# Designing a Nanobody Against a DUF4398 Domain-Containing Protein

The target was a DUF4398 domain-containing protein from Pseudomonadota, or perhaps one domain of it. Every structure and every outcome in this talk was computed, with a model judging predicted interfaces; nothing was measured.

Target sequence: MSLDYRKECMMNPDVNGTPTYELAETGKHDLASMLACCAAEADSYWRQAEGERQCAAPYYFERAAILLRKAKDYSGEIDICERWKAIANDYKRQPMVKARQAALVHKGPRAEAILARLKKAKELVRKEKVARVKQAR

The binder was a nanobody, a single antibody domain that reaches its target mainly through three loops, CDR1 to CDR3. Residues are numbered sequentially along each chain.

Starting nanobody: QVQLQESGGGLVQAGGSLRLSCAASGSISSIYETGWYRQAPGKEREFVAAINVHDDIYYADSVKGRFTISRDNAKNTVYLQMNSLKPEDTAVYYCAVRRYSSILFRYWGQGTQVTVSS

Backbone model:
Amino acid sequence: MSLDYRKECMMNPDVNGTPTYELAETGKHDLASMLACCAAEADSYWRQAEGERQCAAPYYFERAAILLRKAKDYSGEIDICERWKAIANDYKRQPMVKARQAALVHKGPRAEAILARLKKAKELVRKEKVARVKQAR
Amino acid sequence: QVQLQESGGGLVQAGGSLRLSCAASGSISSIYETGWYRQAPGKEREFVAAINVHDDIYYADSVKGRFTISRDNAKNTVYLQMNSLKPEDTAVYYCAVRRYSSILFRYWGQGTQVTVSS
């Protein structure tokens, strides 16, 4: 992988050319915008060369999870939190993180809040399924 | 282009405190994340703390609870308050930034020496 390719493929998370941080300035309460930001962040993360990955921003994943919970879309909340969890689990194993040369993004309060949301969302899906079974009887 | 100037280093006894400053100038509107790194003689550079535009704050385990990173946007300055200093904290401390357009920290200060005597 050439140095020029890496510089050109330093994937700024963006949605159709608009950086994720710009979309969040006015769209942090809009679910579609925050989901698009999550997709851009995840794409940028996984496109980085294995072993050289900088972490995705957890901010957008937490925002999307909050909005999905508010909409009572608990399965959607699980999906977005699982996407963050996969990134965090990969990031913590990157050589620069293991060597203490990079920020511990996976251990920050927002990153941990997403994992707590995942646990709660799974409980809410179970309660929703139980309620549907009771109602169908 | 971003220019960074660290200040606030010095000699301090164990248990003491120092506050480091990282003043940014130039194309500062594109800064996404500011971090502090340190390098002791004979060791690899290691992460200390970082703050991004979303006010996400990260610390290395070795400094958590003792160091505090903060930002003053009016002064374009990021601070590292270092309390309960130990001899193991002795290093050259660097601030570094990365922009939204880069996943790499491309702009580094010259460093400031922190020496903690026992």

## The site and the starting interface

The site combined helical residues, among them Y21, Y59, Y60, K107 and R110, with loop residues around N12, Q54 and R100 to A103. In the starting model, the binder's framework ran along that last loop: F47 lay against Q101, A102 and A103 and paired backbone to backbone with R100, while D61 formed a salt bridge with K107. From CDR2, H54 sat on Y59 and Y60, D56 formed a salt bridge with R110, and Y58 covered A103, V105 and G108. From CDR3, Y100 met Y21 and I103 lay against Q48 and Q54.

## Step 1: A50->G, Y59->N, L104->E

The first step combined two CDR2 substitutions with one in CDR3. Binder A50 and L104 had no steady target contact, and binder Y59 only grazed the target's L104.

The complex between the target and the triple variant was predicted to bind far less tightly than the starting design, which stayed the best design so far. The model found no reliable pose. One plausible cause is the new charge at binder position 104, replacing an oily side chain, but the three changes were not separated.

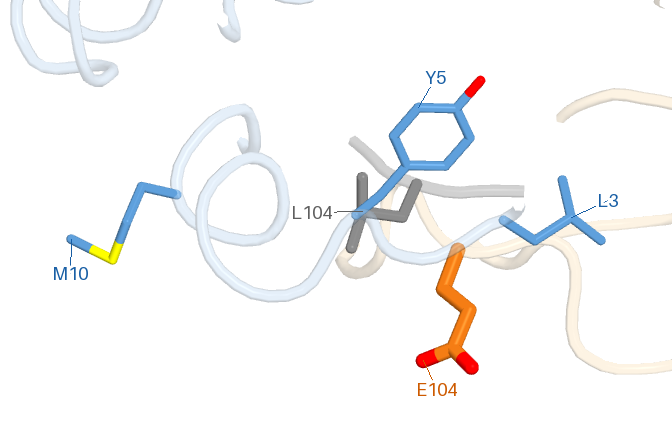
The L104->E substitution, with the old side chain in gray, the new one in orange and target residues L3, Y5 and M10 in blue. In every panel, a dashed line is a polar contact in that particular model; the text counts only contacts that most of the models share.

## Step 2: H54->M, L104->V

H54, in CDR2, lay against Y59 and Y60, hydrogen-bonded to Y60, and used its backbone to bond R110. Binder L104 still had no steady contact.

Shown next was the binder carrying both substitutions, which was predicted to underperform the best design so far. Its placement on the target was uncertain. Methionine has no aromatic ring to set against two tyrosines, which may have contributed, though L104->V came with it.

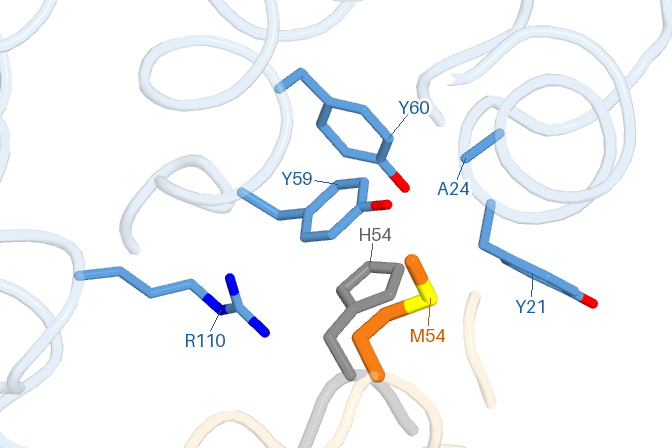
The H54->M substitution, with target residues Y21, A24, Y59, Y60 and R110 drawn.

## Step 3: Y59->F

This single substitution removed only a hydroxyl group from binder Y59, the CDR2 residue that grazed the target's L104.

When Y59->F was introduced into the best design so far, predicted binding declined sharply, and the model could not place the variant with confidence. The hydroxyl may matter, but so slight a contact does not explain so large a loss.

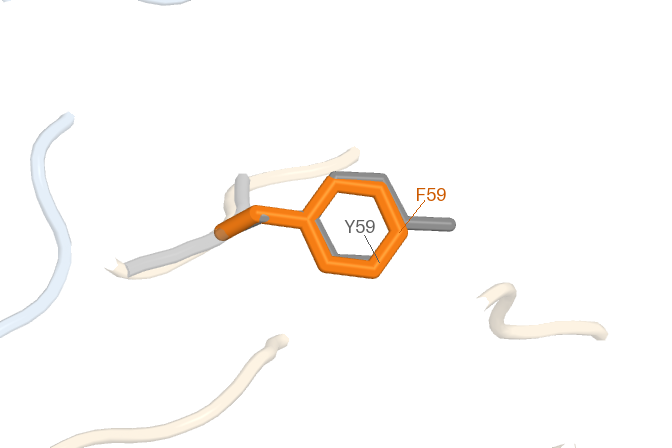
The Y59->F variant laid onto the earlier design's pose, with no target residue close enough to be drawn.

## Step 4: Y59->R

The same tyrosine was next replaced by arginine, which is long and positively charged.

The complex between the target and the Y59->R variant was predicted to bind less tightly than the best design so far. Again no dependable pose emerged. Arginine also lacks tyrosine's ring and hydroxyl, but the contacts leave the cause open.

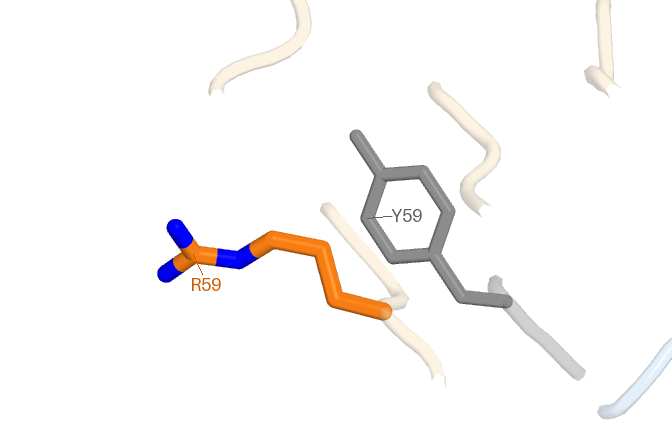
The Y59->R substitution, with no target residue close enough to be drawn.

## Step 5: I57->V

I57, in CDR2, made only a passing contact with P109. Valine is slightly smaller and just as oily.

The binder carrying I57->V was predicted to underperform the best design so far, and its pose could not be trusted. With so little contact to lose, the interface gave no clear reason.

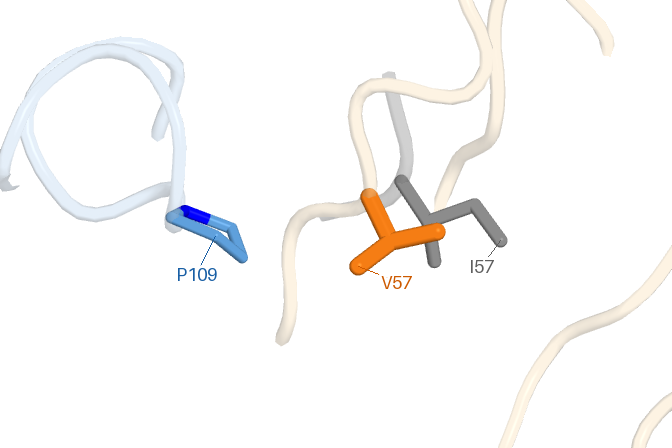
The I57->V substitution, with target residue P109 drawn.

## Step 6: H54->F, Y58->N, F105->Y

H54 still sat on the target's tyrosine pair, and binder Y58 covered A103, V105 and G108. F105, in CDR3, had no steady contact.

When the three substitutions were introduced into the best design so far, predicted binding fell sharply, without a confident pose. Asparagine offers far less oily surface than tyrosine, so Y58->N may have hurt, but nothing here isolated it.

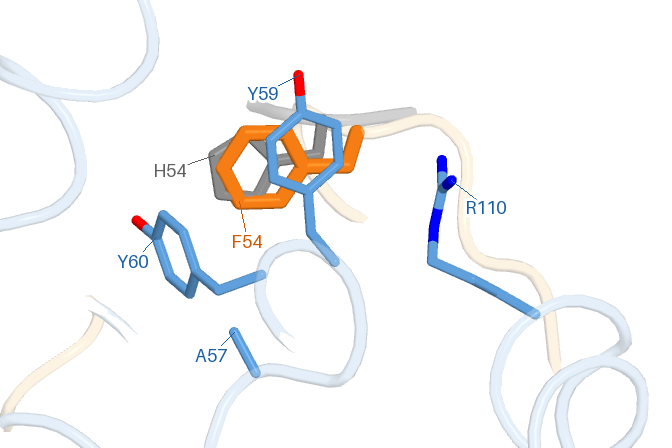
The H54->F substitution, with target residues A57, Y59, Y60 and R110 drawn.

## Step 7: D56->K, I103->F

D56 held its salt bridge with R110. I103 lay against Q48 and Q54 and bonded Q54 through its backbone.

The complex between the target and this double variant was predicted to bind far less tightly than the best design so far, and the modelled arrangement was unreliable. Lysine would have set positive charge against positive R110, a likely penalty, although I103->F may have contributed.

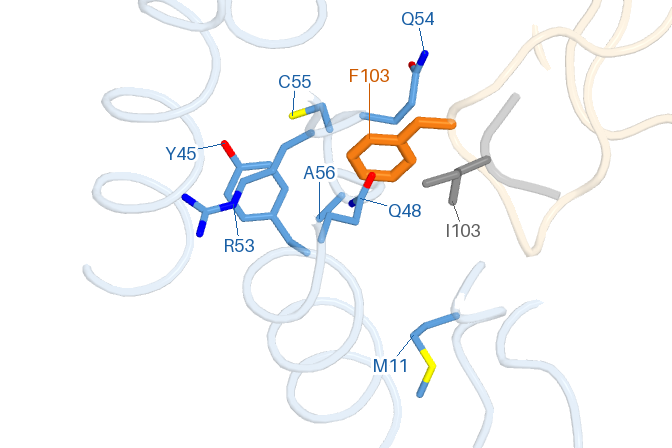
The I103->F variant laid onto the earlier design's pose, with target residues M11, Y45, Q48, R53, Q54, C55 and A56 drawn.

## Step 8: I57->M

I57, with its faint contact to P109, now became methionine, which is longer and more flexible.

The binder carrying I57->M was predicted to underperform the best design so far, again with no trustworthy pose. Valine and methionine are both oily, so loss of greasiness was not the answer, and the contacts supplied no other.

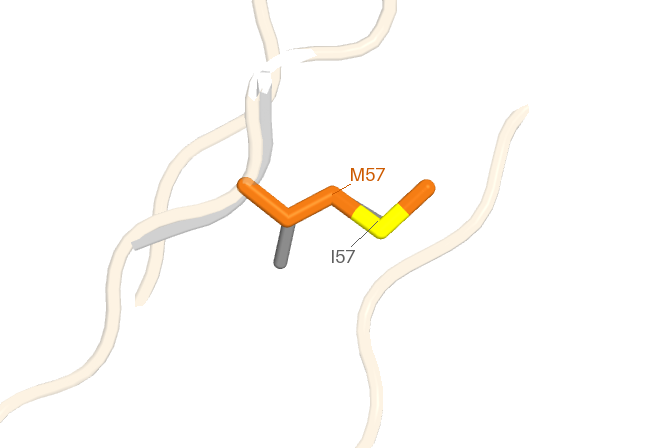
The I57->M substitution, with no target residue close enough to be drawn.

## Step 9: V53->R, H54->F, I103->Y

V53, in CDR2, had no steady contact. H54 sat on Y59 and Y60, and I103 on Q48 and Q54.

When these three were introduced into the best design so far, predicted binding improved, and all three were carried forward. R53 lay against Y21 and formed a salt bridge with E25. F54 kept Y59, Y60 and its backbone bond to R110, and added Y21. Y103 gained P13 and a hydrogen bond to S44. Opposite charges at R53 and E25 probably helped, but credit cannot be divided among the three.

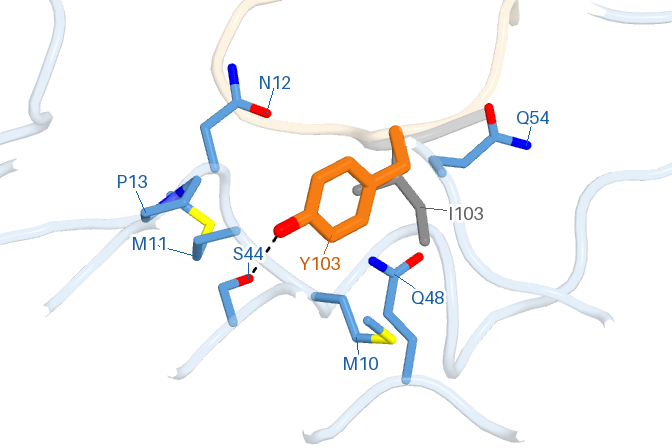
The I103->Y substitution, with target residues M10, M11, N12, P13, S44, Q48 and Q54 drawn.

## Step 10: R99->L

R99, in CDR3, just brushed N12.

The complex between the target and the R99->L variant was predicted to bind more tightly than the best design so far, so L99 was kept. L99 itself had no steady contact. Elsewhere, binder Y32 now rested on A57, while Y103 lost its bond to S44. Removing a charge that had no partner may have helped, but the contacts do not settle it.

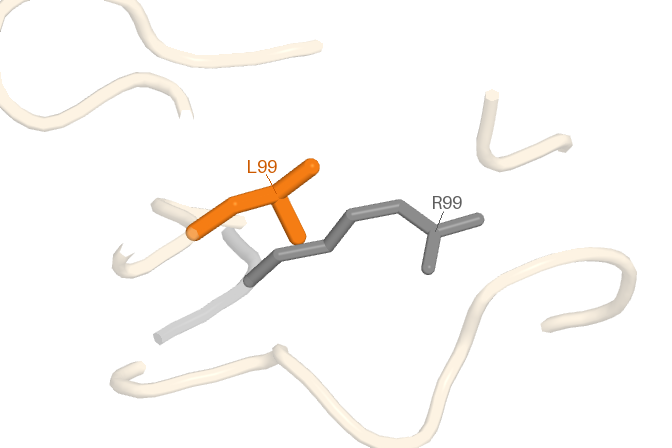
The R99->L substitution, with no target residue close enough to be drawn.

## Step 11: Y103->L

Y103, in CDR3, lay against P13, Q48 and Q54. Leucine is smaller and has no ring.

The binder carrying Y103->L was predicted to outperform the best design so far, and L103 was carried forward. The pose shifted: L103 met E8, S101 hydrogen-bonded to E41, S102 touched S44, and binder L104 reached Q54. A smaller side chain may have let the loop resettle.

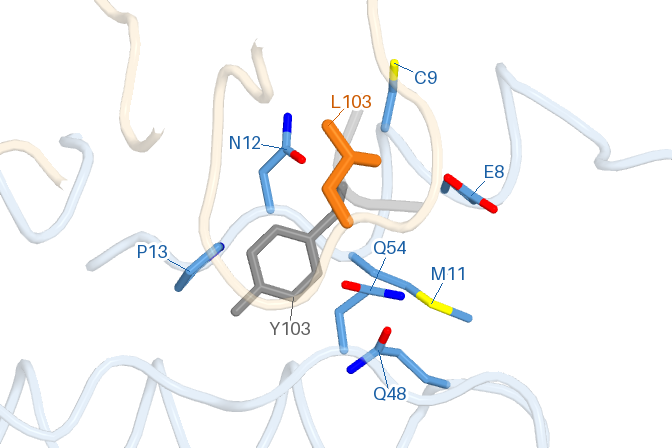
The Y103->L substitution, with target residues E8, C9, M11, N12, P13, Q48 and Q54 drawn.

## Step 12: S102->N, L104->S, F105->V

These were three neighbors in CDR3. S102 touched S44, binder L104 lay against Q54 and M96, and F105 made slight contact with E8.

When the trio was introduced into the best design so far, predicted binding held about steady, and none of it was carried forward. The pose shifted again. N102 met M11 and L103 met P13, but S104 made only light contacts and S101 lost E41. Gains and losses may simply have offset each other.

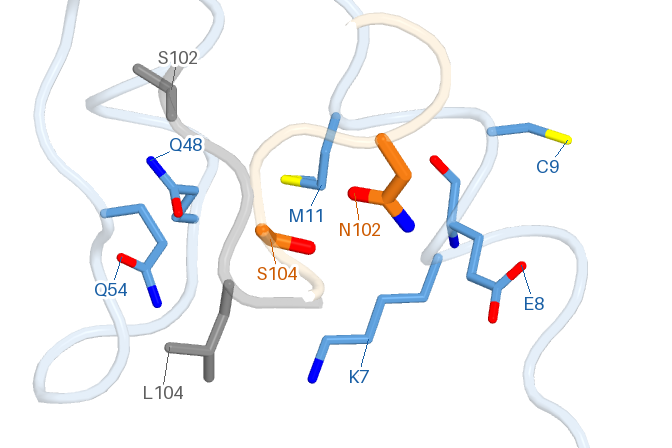
The S102->N and L104->S substitutions, with the old binder laid onto the new pose and target residues K7, E8, C9, M11, Q48 and Q54 drawn.

## Step 13: Y32->E, D56->Y, F105->L

Y32, in CDR1, rested on A57. D56 held its salt bridge with R110, and F105 touched E8 lightly.

The complex between the target and this triple variant was predicted to bind far less tightly than the best design so far, with no confident pose. Tyrosine at 56 cannot supply the negative charge that paired with R110, a plausible loss, though the other two changes may share the blame.

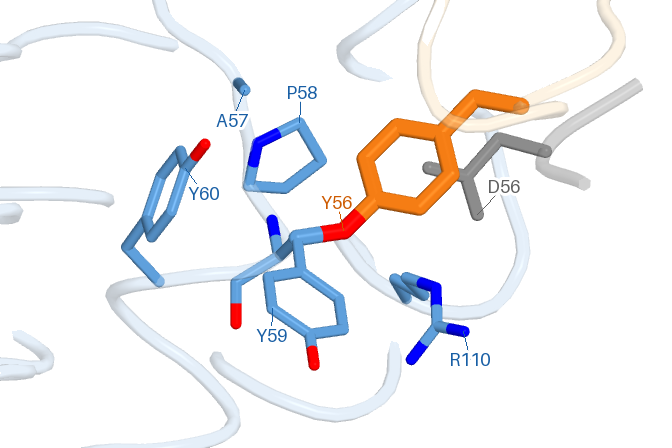
The D56->Y substitution, with target residues A57, P58, Y59, Y60 and R110 drawn.

## Step 14: Y32->F, S102->N

Y32 rested on A57, and S102 touched S44. Phenylalanine keeps the ring without the hydroxyl, while asparagine brings an amide.

The binder carrying both substitutions was predicted to outperform the best design so far, and both were kept. F32 covered A56 and A57. N102 lay on M10, and its side chain hydrogen-bonded to the backbone of M11. L103 paired backbone to backbone with M11, and R98 bonded the backbone of C55. An oily ring suits two alanines, and an amide suits exposed backbone, but the pair was not separated.

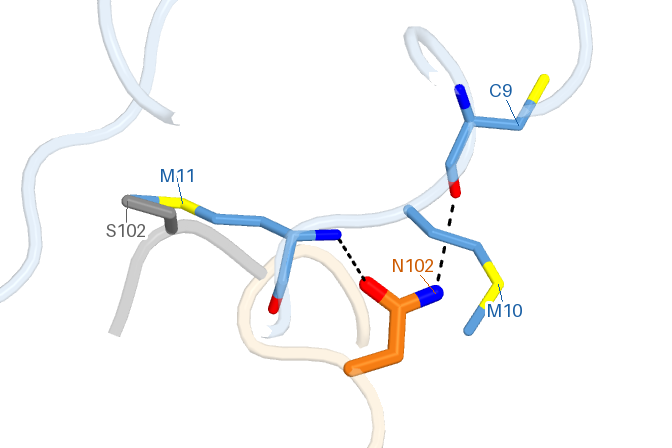
The S102->N substitution, with the old binder laid onto the new pose and target residues C9, M10 and M11 drawn.

## Step 15: Y100->P, L103->W

Y100 lay against Y21. L103 sat on M11 and P13 and paired with M11 through its backbone.

When both were introduced into the best design so far, predicted binding declined, and neither was kept. P100 still met Y21, and W103 reached P13, Q54 and A56. However, L103's backbone pairing was gone, N102 lost M10 and M11, and binder L104 lost C9. Tryptophan's bulk may have disturbed its neighbors.

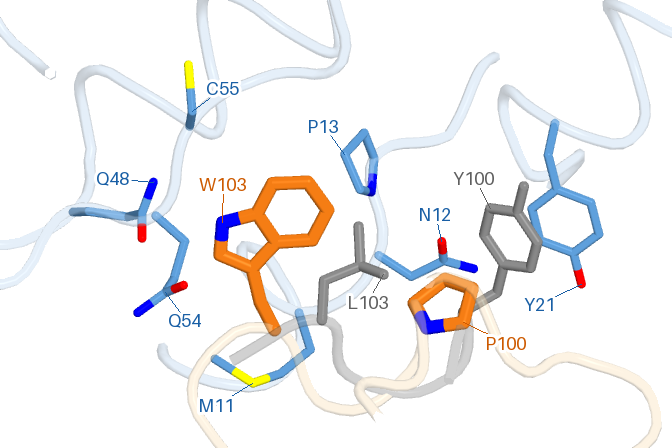
The L103->W and Y100->P substitutions, with target residues M11, N12, P13, Y21, Q48, Q54 and C55 drawn.

## The overall best

The best design overall was the one from step 14, predicted to bind far better than the start. It carried Y32->F, V53->R, H54->F, R99->L, S102->N and, by way of tyrosine, I103->L.

Final nanobody: QVQLQESGGGLVQAGGSLRLSCAASGSISSIFETGWYRQAPGKEREFVAAINRFDDIYYADSVKGRFTISRDNAKNTVYLQMNSLKPEDTAVYYCAVRLYSNLLFRYWGQGTQVTVSS

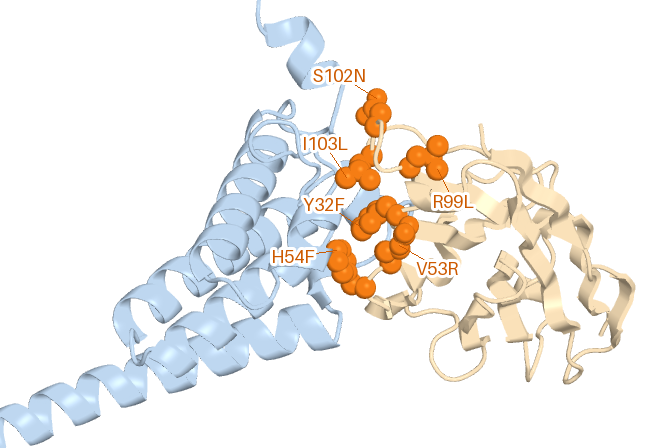
The whole final complex, with the target in pale blue, the binder in pale orange and the side chains that differ from the start as orange spheres.

## What this target wants from a binder

In CDR2, the predictions favored a negative charge at 56 to meet R110; both replacements that removed it came with large losses, though always in company. An aromatic ring at 54 suited Y59 and Y60, and phenylalanine served well in the winning combination. Y58 is best left alone, on thinner evidence. Arginine at 53 lay against Y21, although its salt bridge with E25 was not among the final contacts. Y59 and I57 tolerated no substitution tried, for reasons the contacts do not reveal.

In CDR1, an oily ring at 32 suited A56 and A57. In CDR3, the predictions favored leucine at 103 over tyrosine or tryptophan, though tryptophan was tested only alongside Y100->P. Asparagine at 102 could bond the backbone of M11, and leucine at 99 was better than arginine. Leucine at 104 made broad contact with C9, M10, M11, Q48 and Q54 in the final model; a charge there looks risky, but serine, in company, roughly tied. The framework contacts of F47 with R100 to A103 and of D61 with K107 lasted to the end and were never tested by substitution.

The main things to avoid are positive charge facing R110 and bulk at 103 that unsettles its neighbors. All of this is what the predictions favor, and only experiment can show whether the design binds.